# Reshaping a minibinder against a bacterial pentapeptide repeat protein

The target is a bacterial pentapeptide repeat-containing protein.

Target sequence: MAEITRRELVLALIQIHEDLKPRLSGVDLSGLDLSYLNLSGADLGAANLEGANLKGINLTNAFLGGANLQNADLTDAYLRNAIFQGVDLRGADLTNASTNGATFRKCQIEGATVPAGFVQLA

Starting binder: MFKKLIKRIKKVFGIDPDEYKEPESENMTLEEAKEAAKKILEEGLKKQGKEEDLEELLDVAKEAFEKEAQ

Structure prediction before any mutation:
């Protein structure tokens, strides 16, 4: 179960200083509807996003190393330059995600739906 | 004041900062800020197909403005 509600997260995002990046490392966000939110540049390292709705989310330049994204909906997500090192993507749906410049390394991808041109680095 | 929060709302919901222009007054009232946020969210949520979320997200934005006014 998620550690905070969508309402609490959105309120926090509205209130942070414009020069700061969201710091969500290790936070349990599982099952939340975060679709179409802008989390660009966020630190989501080791966050739990299992089963979250991330459709259309902006994760440009985000750090997701060690995160759990099992069964997450990442359809249409903006993942440019995002870092997915050691991420659990089993069952995740990345259809139409924009992955230019994104780093996928040592990810678990069994059962994932990956976008055209998806490449994982060794 | 409220202009920074409006820019923040646009950023949080991925709305082009130039697509909706808020009033340029430095003395935007709380009610003007709430009305601006409503228009911004209406347009943004419509493009996402999430119009049903308007009341909830607008309530969050209004809470942020009320806290800034304190």

Nothing here was measured: every structure and every effect on binding is a model's prediction.

## Around the target's Val10 and Tyr36

Round 1 combines F13L and K67R. Phe13, in the binder's first helix, rests against the target's Val10 and Leu37, while Lys67, in its third helix, grazes Leu11 and Gln15. The pair is classed as strongly affinity-enhancing in the prediction, and both are kept. The smaller leucine touches only Val10, and Arg67 hydrogen-bonds to Gln15. A better fit or the new bond could explain the gain, but neither substitution is tested alone.

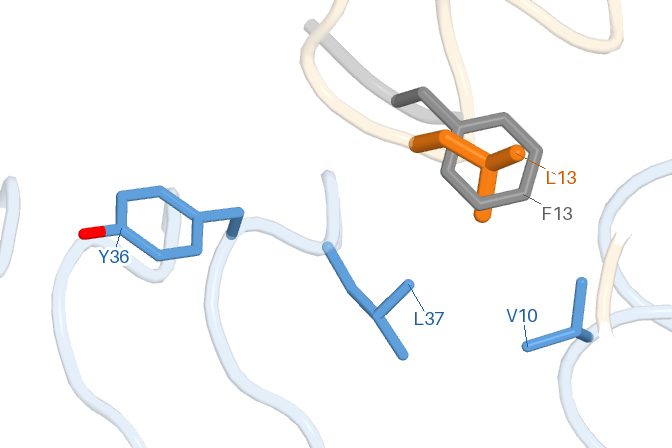
F13L beside the target's Val10, Tyr36 and Leu37, with the old side chain gray, the new one orange and target residues blue. Here and below, any dashes link polar atoms that lie close in one sampled model; the discussion ignores those that don't recur across predictions.

Round 2 tries Q48R and K50R. Gln48, in the binder's second helix, and Lys50, in the following loop, both lie against the target's Tyr36. Lys50 also forms a salt bridge with Asp33 and a hydrogen bond with Ser35. The modelled complex seems much more loosely bound than with the best design so far. Arg48 still meets Tyr36, but Arg50 keeps only the polar partners, so the lost ring contact may matter.

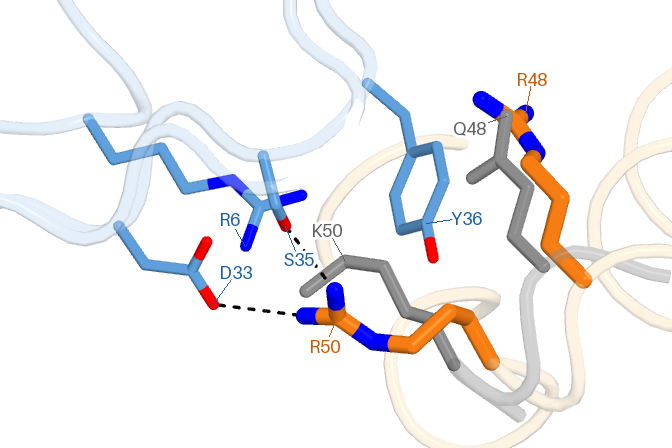
Q48R and K50R near the target's Arg6, Asp33, Ser35 and Tyr36.

Round 3 makes L57D and D59R in the third helix, where Leu57 brushes the target's Val10 and Asp59 its Arg7. The pair is predicted to weaken binding greatly. Asp57 forms a salt bridge with the target's Arg6, but the binder's Asp53 loses its own. Arg59 puts positive charge beside Arg7, so the design probably gains repulsion while merely trading salt bridges.

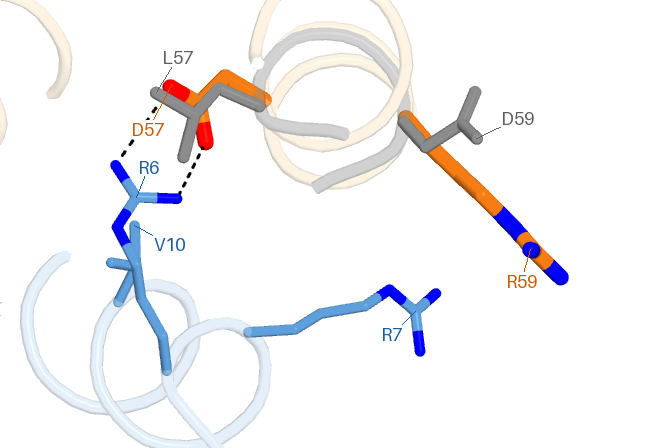
L57D and D59R with the target's Arg6, Arg7 and Val10.

## The edges of the binder's helices and its long loop

Round 4 pairs K11R, in the first helix, with A64D, in the third. Lys11 only skims the target's Asn38, and Ala64 its Leu11 and Ile14. Carrying both, the binder is expected to attach far less firmly. The model cannot place it reliably, so there are no new contacts to read. An aspartate beside two hydrophobic side chains is a plausible cause, since burying a charge is costly.

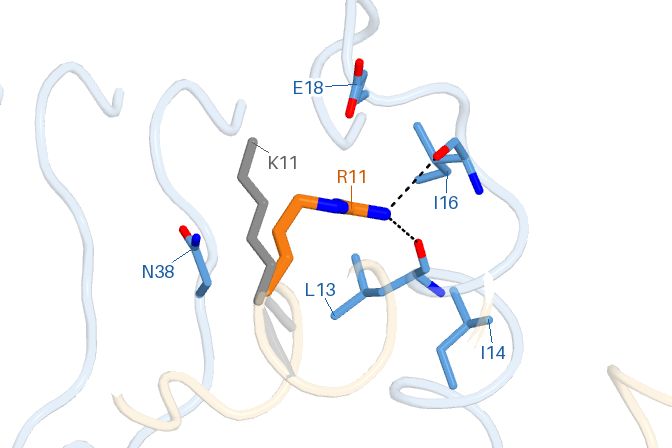
K11R with the target's Leu13, Ile14, Ile16, Glu18 and Asn38.

Round 5 introduces G14L and L57Y. Gly14, just past the binder's first helix, makes a backbone-to-backbone hydrogen bond with the target's Tyr36, and Leu57 lightly touches Val10. Predicted affinity falls sharply, and again the binding arrangement is uncertain. Glycine allows backbone angles that leucine resists, which could matter here, though the tyrosine may share the blame.

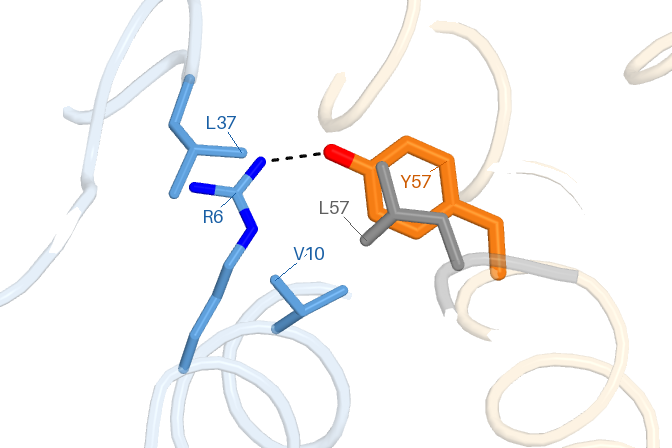
L57Y near the target's Arg6, Val10 and Leu37.

Round 6 tests P23F, at a binder loop position with no consistent target contact. The prediction classes it as affinity-enhancing, and it joins the best design so far. Phe23 makes no lasting contact either, although the binder's Arg8 now reaches the target's Glu18. The effect may be indirect, as the contacts do not really explain it.

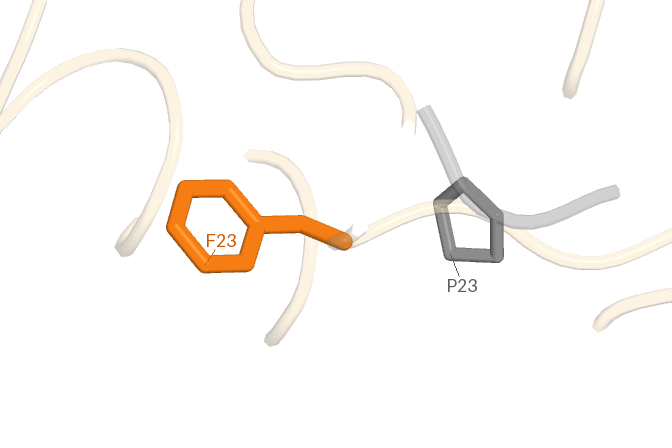
P23F, with the old binder laid onto the new pose and no target residue close enough to draw.

## The helices facing the target's Arg7 and Ile14

Round 7 makes E56D and D59K in the third helix. In the best design so far, Glu56 and Asp59 form salt bridges with the target's Arg6 and Arg7, respectively. The modelled complex seems far more loosely bound. Both bridges vanish: the shorter Asp56 lies against Arg7, which Lys59 hardly reaches. As in round 3, a positive residue at 59 appears poorly matched to these arginines.

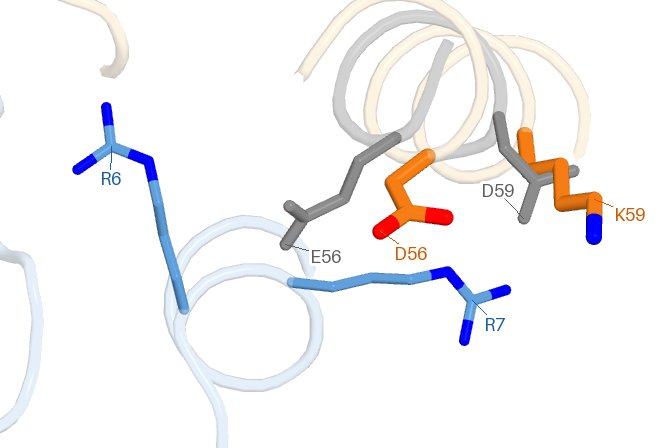
E56D and D59K beside the target's Arg6 and Arg7.

Round 8 combines the reversal L13F with V60I. The binder's Leu13 touches the target's Val10, and Val60, in the third helix, sits against Arg7, Val10 and Leu11. The pair is predicted to weaken binding substantially. Ile60 keeps the same neighbors and Phe13 regains Leu37, but the binder's Arg8 and Gly14 lose their hydrogen bonds to the target backbone. The extra bulk may push the first helix out of position.

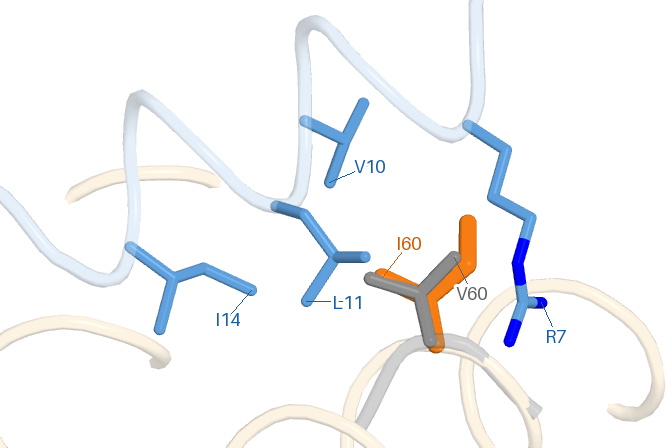
V60I among the target's Arg7, Val10, Leu11 and Ile14.

Round 9 tests R8E alone. Arg8, in the binder's first helix, hydrogen-bonds to the backbone of the target's Leu13 and lies along Ile14 and Glu18. The binder is expected to hold on much less firmly. Glu8 loses all three contacts and brings negative charge close to Glu18, suggesting that this site suits a long, positive hydrogen-bond donor.

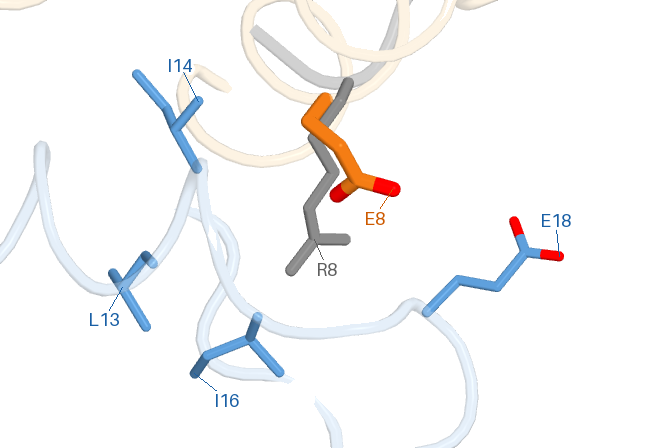
R8E with the target's Leu13, Ile14, Ile16 and Glu18.

## Around the target's Tyr36 and Asn38

Round 10 pairs L5A with Q48Y. Leu5, in the first helix, grazes the target's Ile14, and Gln48 rests on Tyr36. Predicted affinity drops steeply. Ala5 and Tyr48 keep those contacts, and the binder's Leu13, Leu45 and Asp53 now also meet Tyr36. However, its Arg8 loses the backbone bond and Glu18, and its Leu13 leaves Val10. The new contacts apparently do not make up for a disturbed first helix.

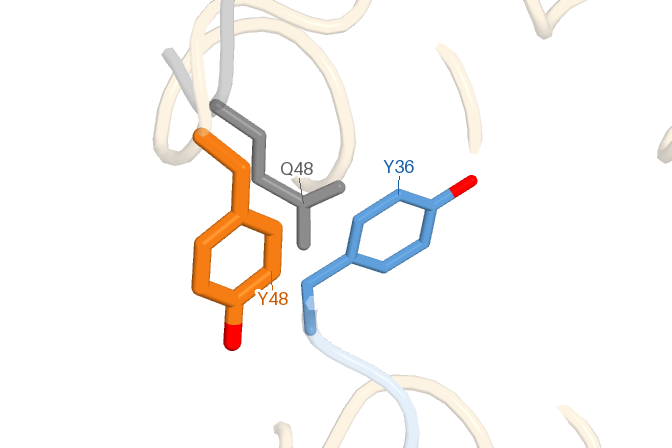
Q48Y beside the target's Tyr36.

Round 11 tests K50Q. Here Lys50 hydrogen-bonds to both the side chain and backbone of the target's Ser35, touches Tyr36 and sits near the like-charged Arg6. The substitution is predicted to be affinity-reducing. Gln50 retains Tyr36 and one bond to Ser35, but loses the backbone bond, while the first helix gives up contacts with Glu18 and Val10. Escaping Arg6 does not seem to compensate.

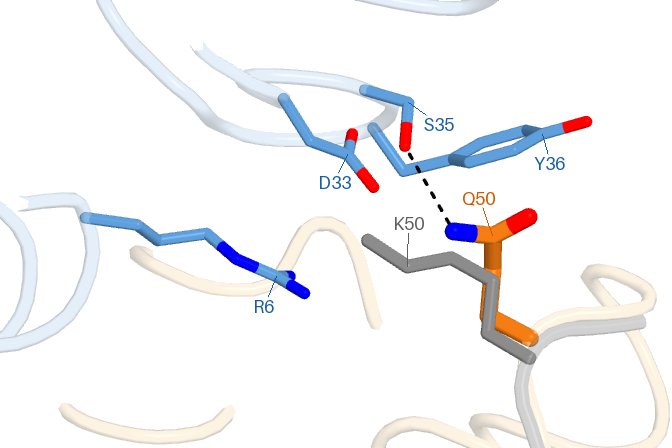
K50Q with the target's Arg6, Asp33, Ser35 and Tyr36.

Round 12 combines K11P with L57Y. The binder's Lys11 currently forms a salt bridge with the target's Glu18, and Leu57 skims Val10. The modelled complex seems much more loosely bound. Pro11 only brushes Asn38, whereas Tyr57 hydrogen-bonds to Arg6 and settles against Val10. Proline lacks the backbone NH that helices rely on, making it a likely culprit, though tyrosine has now featured in two large losses.

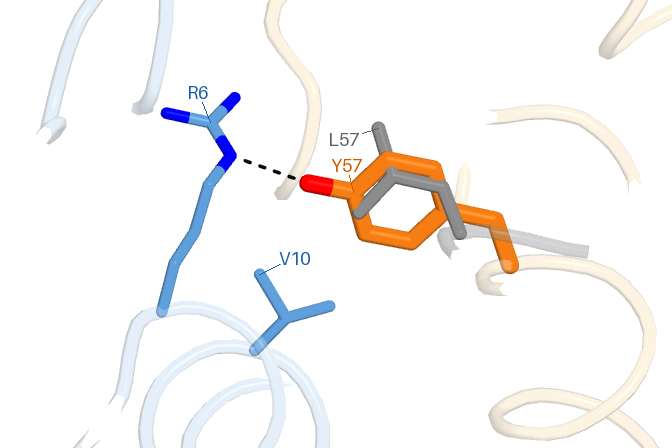
L57Y beside the target's Arg6 and Val10.

## Beside the target's Gln15, Glu18 and Arg6

Round 13 tries R67N, replacing the binder arginine that lies against the target's Gln15 and hydrogen-bonds to it. Binding is predicted to stay about the same, and Arg67 is retained. Asn67 scarcely reaches Gln15, so that bond looks dispensable. This hints that F13L mattered more in round 1.

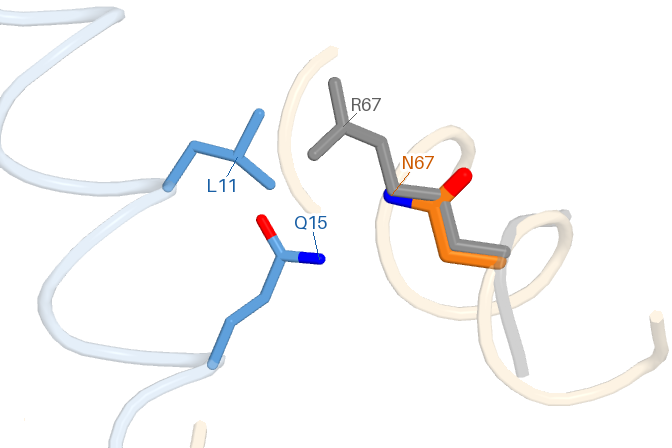
R67N near the target's Leu11 and Gln15.

Round 14 tests K11I, at the binder lysine paired with the target's Glu18. The binder is expected to attach about as firmly as before, and Lys11 stays. Ile11 has no salt bridge and only grazes Asn38. The bridge therefore seems to add little, and its loss is unlikely to explain round 12.

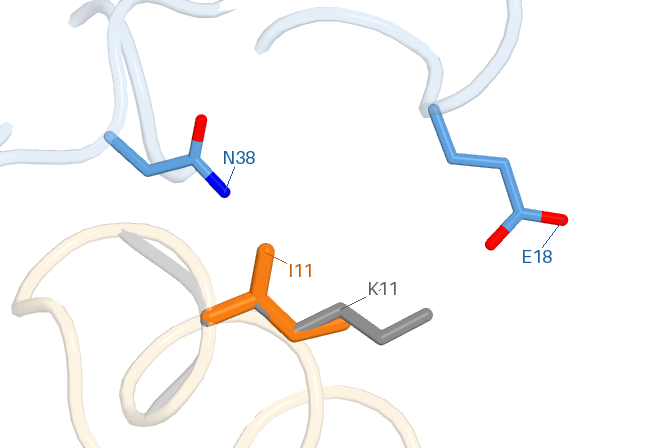
K11I with the target's Glu18 and Asn38.

Round 15 makes D53L in the third helix. Asp53 forms a salt bridge with the target's Arg6 but also lies near the negative Asp33. Predicted affinity decreases. Leu53 touches Arg6 without pairing with its charge, so this bridge appears to be worth more than relief from Asp33.

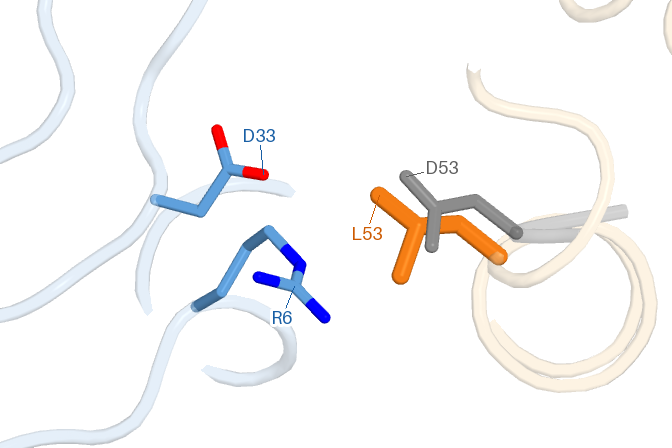
D53L with the target's Arg6 and Asp33.

Round 16 combines Q48R and L57F. Gln48 rests on the target's Tyr36, and Leu57 has only a glancing contact with Val10. The prediction classes the pair as affinity-enhancing, and both are kept. Arg48 stays on Tyr36, Phe57 lies against Arg6, and the binder's Glu56 gains a hydrogen bond to the backbone of Arg7, although Gly14 loses its bond to Tyr36. Both new side chains could form arginine-aromatic pairings, but neither can take sole credit. Arg48's presence here also points toward K50R as the trouble in round 2.

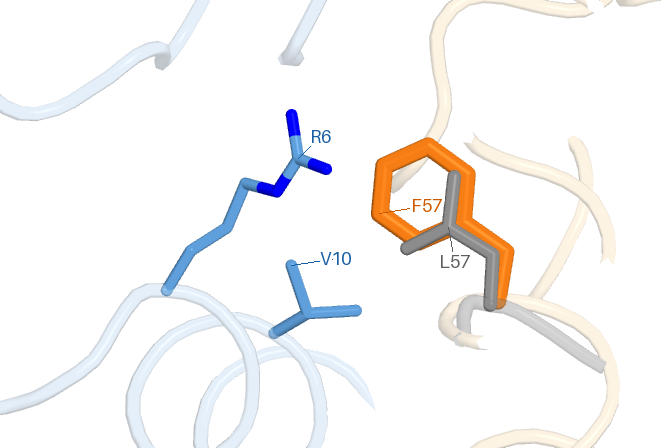
L57F beside the target's Arg6 and Val10.

## The whole interface

The best design overall carries F13L, P23F, Q48R, L57F and K67R. It is predicted to bind far better than the starting binder, with a confidently modelled interface.

Final binder: MFKKLIKRIKKVLGIDPDEYKEFESENMTLEEAKEAAKKILEEGLKKRGKEEDLEEFLDVAKEAFEREAQ

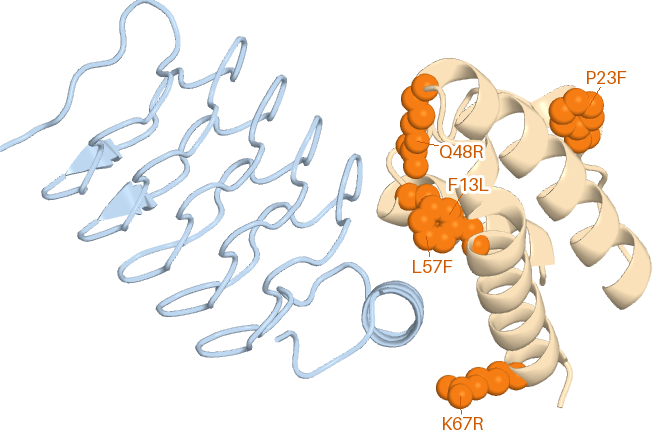
The final complex, with the target pale blue, the binder pale orange and side chains that differ from the start shown as orange spheres.

The predictions favor a binder that covers the target's Val10, Leu11, Leu13 and Ile14 with moderately sized hydrophobic side chains: its own Ile9, Val12, Leu13 and Val60. They favor acids at binder positions 53, 56, 59 and 63 to meet the target's Arg6 and Arg7, although only 53 was tested alone. The binder's Arg8 suits the site near Glu18, and Lys50 the one by Asp33, Ser35 and Tyr36. Arg48 and Phe57 are favored as a pair, and Phe23 seems to help from a distance. Positions 11 and 67 look more forgiving.

The clearest things to avoid, by these predictions, are glutamate at binder position 8, glutamine at 50 and leucine at 53. Paired substitutions also warn, less directly, against positive charge at 59, added bulk at 13 and 60, aspartate at 64, proline at 11 and replacing Gly14.